Side-chain swaps in a nanobody against an iron-sulfur cluster repair protein

The target was the iron-sulfur cluster repair di-iron protein from Cytophagales.

Target sequence: MGTYLNNTLEGNLQTVAQLAISHPGALAVFTKYNIDYCCGGNRSLEDACRRIGLAPEKIKAEIIQQSQGEINDAVHPQHWRSSFLADYIIENHHHYVKRAIPEIQAFLDKVCDAHGNDCLALLQIREHFLDLSEDLTSHMKKEELVLFPAIKRLEAQQHLDHPLADSIQAPIEAMEHDHVAAGELIKQIRTLSNNYTPPDFACPTFKITYQKLHEFDNDLMKHVHLENNILFARYKEKATLGGSCSL

Starting nanobody, numbered sequentially like the target: QWQLVESGGGLVQAGGSLRLSCTASGFILSEVIVGWYRQTAGNEREWVAAIARSGLTDYADSVKGRFTISRDNAKNTVYLQMNSLKPEDTAVYYCAAFRDRPGYPGPLRNYWGQGTPVTVSS

Co-folded model of the target and the binder:
Amino acid sequence: MGTYLNNTLEGNLQTVAQLAISHPGALAVFTKYNIDYCCGGNRSLEDACRRIGLAPEKIKAEIIQQSQGEINDAVHPQHWRSSFLADYIIENHHHYVKRAIPEIQAFLDKVCDAHGNDCLALLQIREHFLDLSEDLTSHMKKEELVLFPAIKRLEAQQHLDHPLADSIQAPIEAMEHDHVAAGELIKQIRTLSNNYTPPDFACPTFKITYQKLHEFDNDLMKHVHLENNILFARYKEKATLGGSCSL
Amino acid sequence: QWQLVESGGGLVQAGGSLRLSCTASGFILSEVIVGWYRQTAGNEREWVAAIARSGLTDYADSVKGRFTISRDNAKNTVYLQMNSLKPEDTAVYYCAAFRDRPGYPGPLRNYWGQGTPVTVSS
Repeated sequence: MGTYLNNTLEGNLQTVAQLAISHPGALAVFTKYNIDYCCGGNRSLEDACRRIGLAPEKIKAEIIQQSQGEINDAVHPQHWRSSFLADYIIENHHHYVKRAIPEIQAFLDKVCDAHGNDCLALLQIREHFLDLSEDLTSHMKKEELVLFPAIKRLEAQQHLDHPLADSIQAPIEAMEHDHVAAGELIKQIRTLSNNYTPPDFACPTFKITYQKLHEFDNDLMKHVHLENNILFARYKEKATLGGSCSL
Repeated sequence: QWQLVESGGGLVQAGGSLRLSCTASGFILSEVIVGWYRQTAGNEREWVAAIARSGLTDYADSVKGRFTISRDNAKNTVYLQMNSLKPEDTAVYYCAAFRDRPGYPGPLRNYWGQGTPVTVSS
């Protein structure tokens, strides 16, 4: 029989989000197997693997191997203060999304004009991407103009301002709801595109369109992970357990 | 091709100061995030300091108030000014530049220098 550690009651199960934070190689492995580490990060690794028919031991081994190969990749955002992390998210993820949206919309228009009669999924993909683009644009404005500045003010104050700390709880919850909605749209695009697999008749524009959608999907997963599991998590501690941690 | 070269390491007495330099060729340091890291034998690299594109800086708790990261855009160089050095600061110091990799599913790719050794004697 296996050996429990002295302080383990539920076993040593880590959530998908905890693994994504603690083991940088986990991001690539979770992406490879379509494990939702950003919006579904609260799920245990064992539960996530069960839902897709994978052995947790295989996934753990791949994470360890990938993390050793990426140990020289030094981006560990959990160590950064919130203002620095917020700037990183804007500069690396929000700027990407703003650049990518019009480019992908133009490719989708081209490919729908050329292949829309032959592939009705393309018309649905374009419709979902339009909705996703509108939602993300509005979402990033709320973060950049309201939530991130409030987080930066709270961090800069040496004395916690009770009204400010309370005032960001509802905006954080709203941003997390936006992320779930965006996640549902991207999952529909994955399904409609057969996980970004172009059909045999696809022209070069069609193939490039799916490649760019796949890049957008991968970036969005990392983007939401940084926001949900690292940045916002720092400010949600009052809601944990529904009461005091001392109990 | 992208290169980072660190310099300025050496032997120094406790309480002393050193300034490390990290010069880039093949890319512009003000367009990326730059960090300093350190490593002792048998341990993982430890983050020390970072400077964002905006110029915003961040530091590990162990070096706050003693170390300062800065950037000279004209020389394409990032510095780590290390003051009030302690024997615990003895390590190989590495510079890293963080590149934006949209669509890469793993951690962000970064470029490393070769490292510059710092020894702080008591």

Every structure and effect on binding described here is a prediction model's estimate, plausible perhaps, but not measured.

The first mutant, R109K in the binder's CDR3, brought a large predicted loss against the starting design. R109 had only grazed target D73, and with lysine the nanobody could not be placed reliably. The swap kept the positive charge, and so faint a contact does not explain the result.

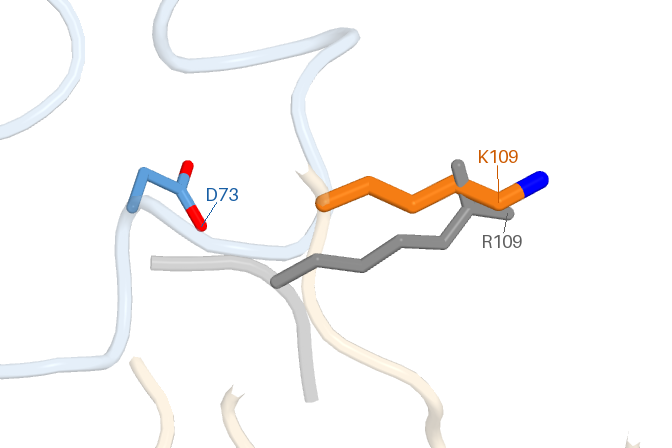
R109K beside target D73, with the old side chain in gray, the new one in orange and the target in blue. The close-ups each come from a single predicted structure, whose polar contacts are dashed; the description keeps to bonds found in a majority of the models.

P105T, also in CDR3, was disfavored by the calculation. Proline had rested against target T31. Threonine kept that contact, reached target N218 and formed a backbone-to-backbone hydrogen bond with target A28. Elsewhere the binder gained contacts with target Y88 and Q68, but its R53 lost a salt bridge and hydrogen bond to target E91, and its W47 left target W80. These losses may have outweighed the additions.

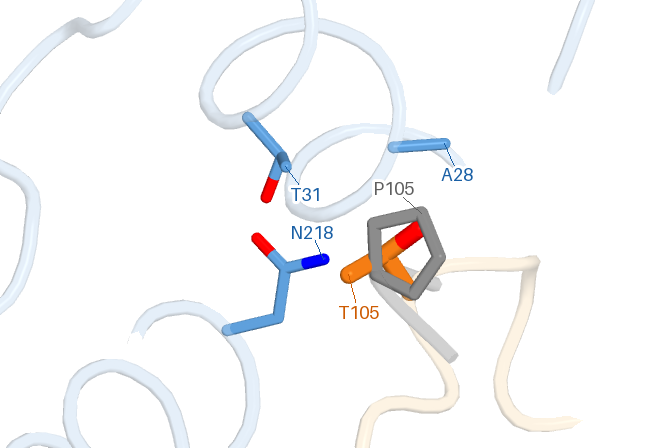
P105T with target A28, T31 and N218.

The CDR3 swap L108K was predicted to be severely damaging. Leucine had lain against target V75 and Y88, whereas the lysine mutant had no dependable binding geometry. A charged group was probably a poor match for this hydrophobic patch.

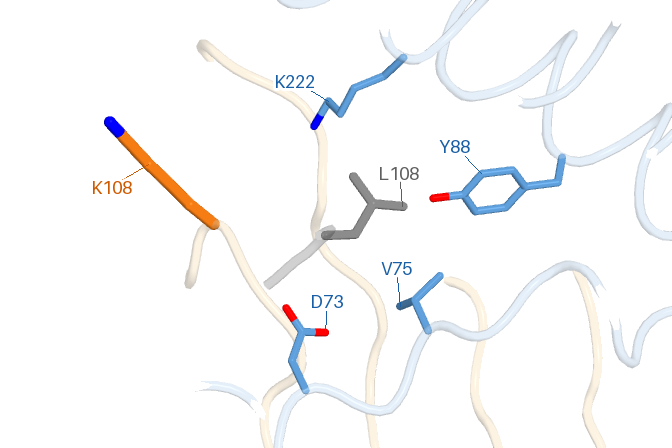
L108K laid onto the earlier design's pose, with target D73, V75, Y88 and K222.

With D58A in CDR2, the modelled interface deteriorated sharply. The aspartate had formed a salt bridge with target R81, hydrogen-bonded to its backbone and touched target F84. Alanine can supply neither polar interaction, which probably explains why no convincing complex emerged.

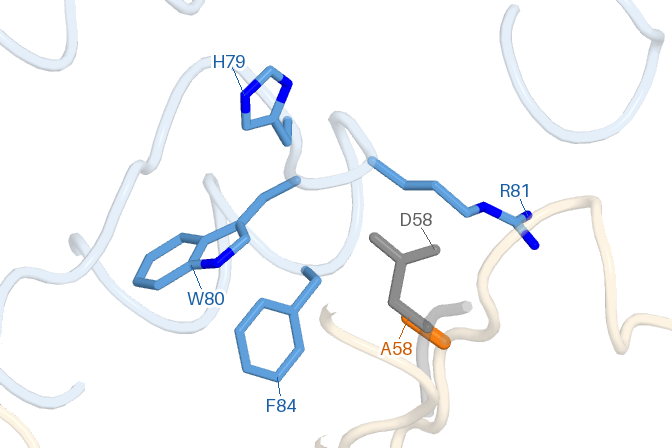
D58A with target H79, W80, R81 and F84.

G103R, in CDR3, was predicted to be strongly deleterious. The glycine backbone had made a hydrogen bond to N218 on a target helix, and with arginine the binder's placement became uncertain. The loop may need glycine's small size or conformational freedom to approach this helix.

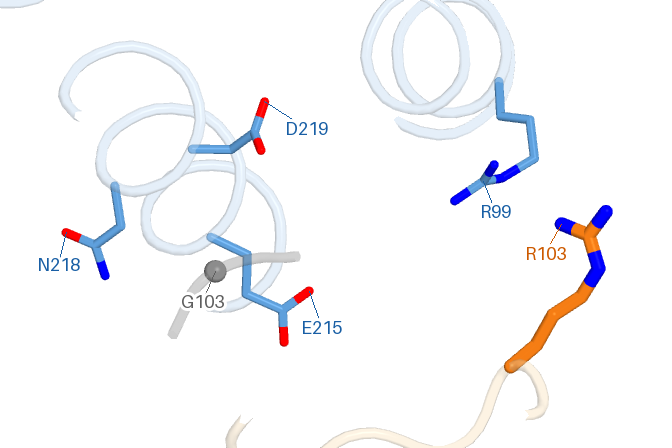
G103R superimposed on the earlier design's pose, with target R99, E215, N218 and D219.

A large predicted loss followed P107L. This CDR3 proline had sat against target P24 and E70, and the leucine mutant found no reliable position on the target. Since leucine is also nonpolar, what mattered was probably proline's compact shape or its restraint of the backbone.

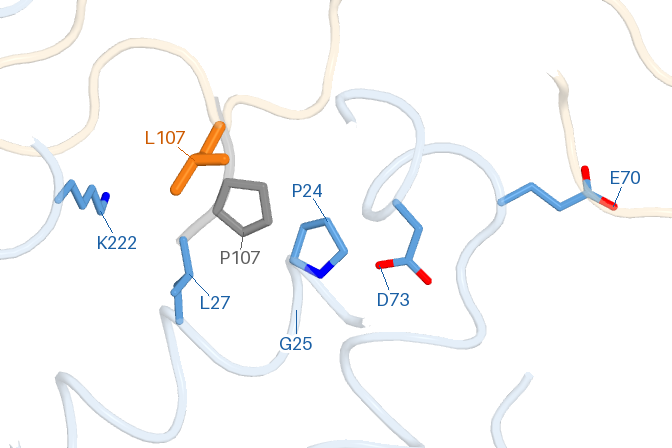
P107L among target P24, G25, L27, E70, D73 and K222.

The mutant F98R, in CDR3, was predicted to be deleterious. Phenylalanine had contacted target V75 and W80. Arginine retained V75 and hydrogen-bonded to target Y88 but gave up W80, which binder I33 now touched. The new bond apparently did not repay the cost of replacing an aromatic ring with a charge in nonpolar surroundings.

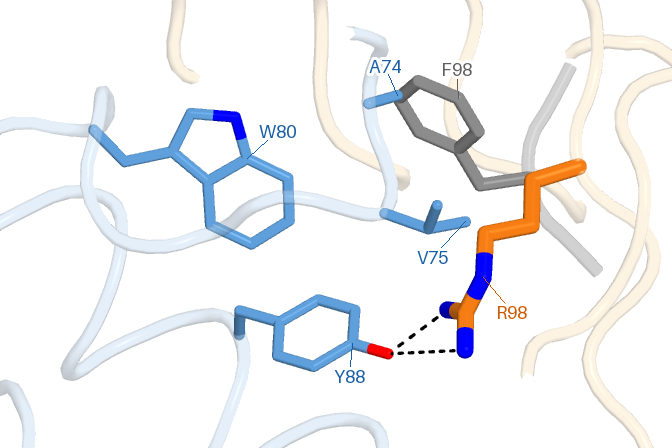
F98R with target A74, V75, W80 and Y88.

The calculation disfavored L108N, though less heavily than lysine at the same position. Asparagine traded leucine's packing against target V75 and Y88 for a hydrogen bond to target K222, and binder W112 no longer rested on target N72. Here too, a polar bond seemed a poor substitute for hydrophobic contact.

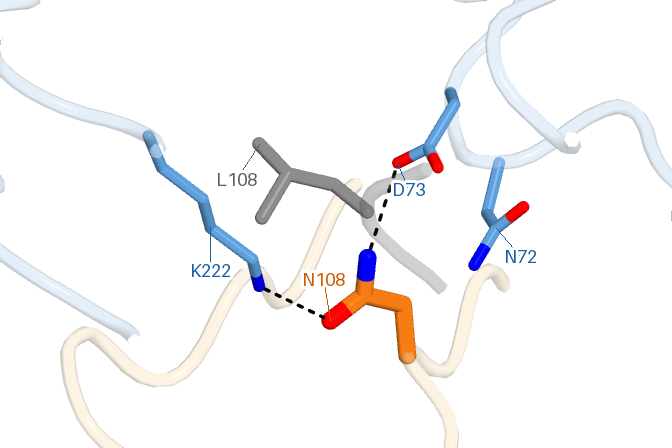
L108N with the old binder laid onto the new pose, near target N72, D73 and K222.

P107K made the modelled interface deteriorate markedly. In place of proline's fit against target P24 and E70, there was no trustworthy arrangement at all. Lysine might in principle have paired with E70, but its resemblance in outcome to leucine suggested a need for the proline ring itself. The starting design was still the running best.

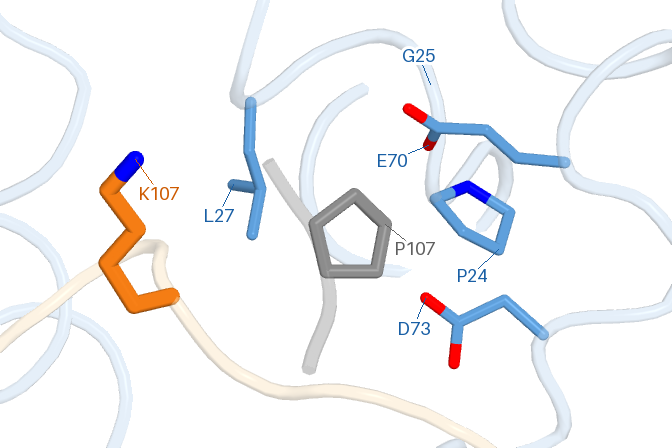
P107K overlaid on the earlier design's pose, with target P24, G25, L27, E70 and D73.

A52L, in CDR2, gave a predicted gain and became the running best. Alanine had reached only target F84, while leucine extended along the same helix to D87, Y88 and E91. Nearby, binder S54 gained backbone and side-chain hydrogen bonds to target E91, although binder I33 and L56 lost touch with target F84 and S83, respectively. The larger side chain probably filled space that alanine had left empty beside the aromatic rings.

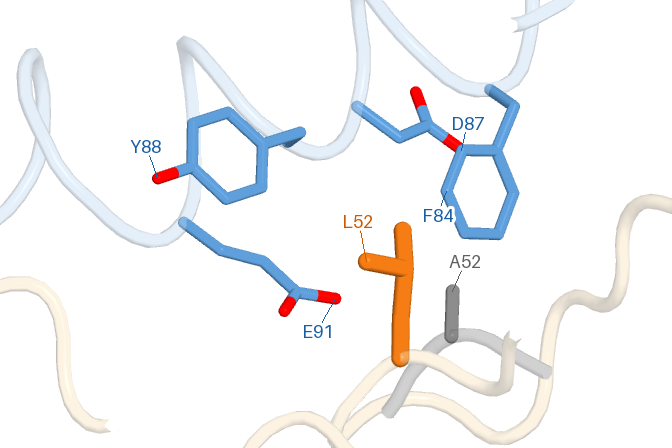
A52L with target F84, D87, Y88 and E91.

G103I, added to the A52L design, was predicted to be damaging. In the model of that running best, G103 lay only at the fringe of target E215 and D219. Isoleucine instead brushed target N92, the nanobody shifted, and binder R53 lost its hydrogen bond to N92. As with arginine, a bulky side chain seemed hard for this part of CDR3 to accommodate.

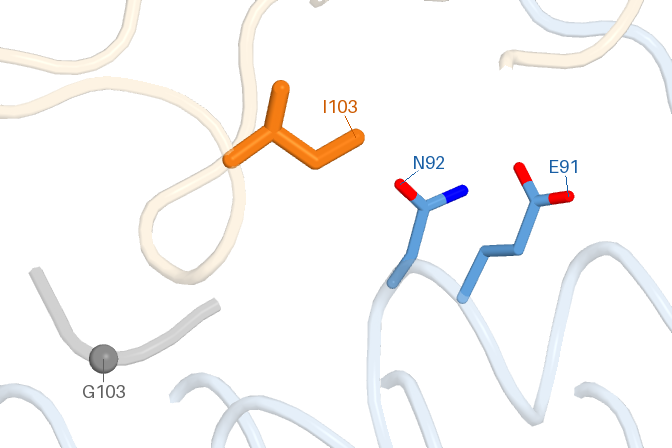
G103I with the old binder superimposed on the new pose, near target E91 and N92.

L108H, also made on the A52L design, produced a predicted loss. Leucine here only skimmed target D73 and K222, and histidine found no consistent partner. The binder moved, its P102 meeting target E215 and its D100 leaving target N92. Leucine's slight contacts explain little of this, although the shift hinted at a role in positioning the loop.

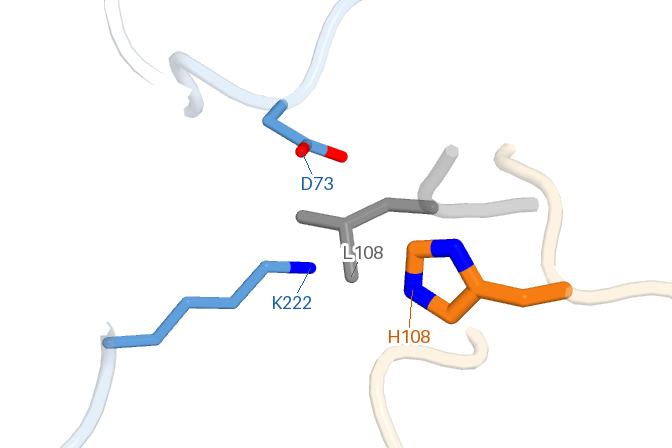
L108H with the old binder overlaid on the new pose, beside target D73 and K222.

The CDR3 swap N110V was predicted to be beneficial, and it joined A52L in the running best. Asparagine had made glancing contact with the target loop at N72, D73 and A74, and valine touched N72 and V75 just as lightly. Direct contacts therefore did not account for the gain. The β-branched valine may have steadied the base of CDR3.

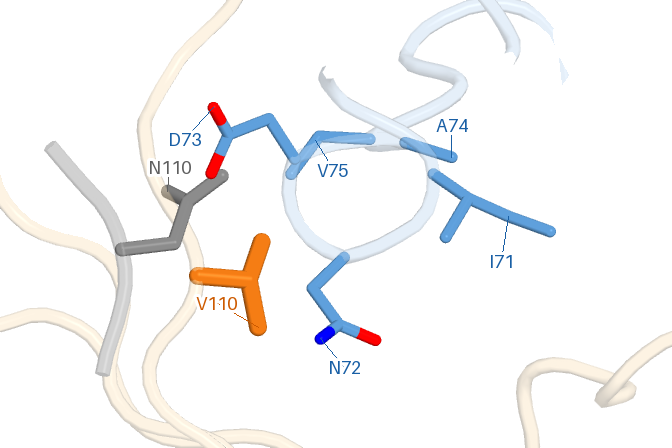
N110V beside target I71, N72, D73, A74 and V75.

On the A52L/N110V background, L108F was disfavored by the calculation. Leucine in this running best again lay against target V75 and Y88. Phenylalanine kept both and added target P77, but binder R53 lost a backbone hydrogen bond to target E91. The larger, stiffer ring may have disturbed the fit elsewhere, which suggests that hydrophobicity alone was not enough.

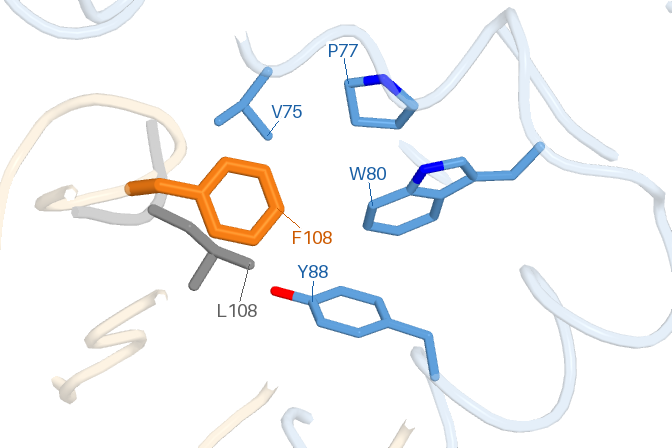
L108F with target V75, P77, W80 and Y88.

The best design overall was A52L/N110V. It was favored over the starting nanobody, and its interface was predicted with moderate confidence.

Final sequence: QWQLVESGGGLVQAGGSLRLSCTASGFILSEVIVGWYRQTAGNEREWVAAILRSGLTDYADSVKGRFTISRDNAKNTVYLQMNSLKPEDTAVYYCAAFRDRPGYPGPLRVYWGQGTPVTVSS

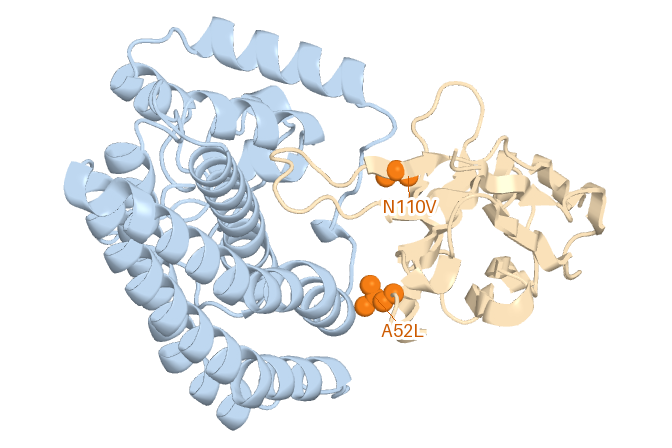
The whole final complex, with the target in pale blue, the binder in pale orange and the side chains from A52L/N110V as orange spheres.

The predictions favor a binder whose CDR2 covers the target helix bearing F84, D87, Y88 and E91. Leucine suits binder position 52 better than alanine, with I33, A50 and L56 packing around it. Polar anchors flank this patch: binder R53 and S54 engage target E91, while binder D58 and the T57 backbone hold target R81. Of these anchors only D58 was varied, and the calculation strongly preferred it to alanine. From the framework, W47 meets target H79 and W80.

In CDR3, the predictions favor phenylalanine at 98 and leucine at 108 against the hydrophobic surface around target V75, glycine at 103 near target N218, and prolines at 105 and 107 against target T31 and P24. Valine is preferred to asparagine at 110, despite making little contact. The calculations argue against positive charge at 98 or 108, polar or aromatic replacements for L108, bulk at 103 and removal of either of those prolines, even when a swap offers a new hydrogen bond or a wider contact.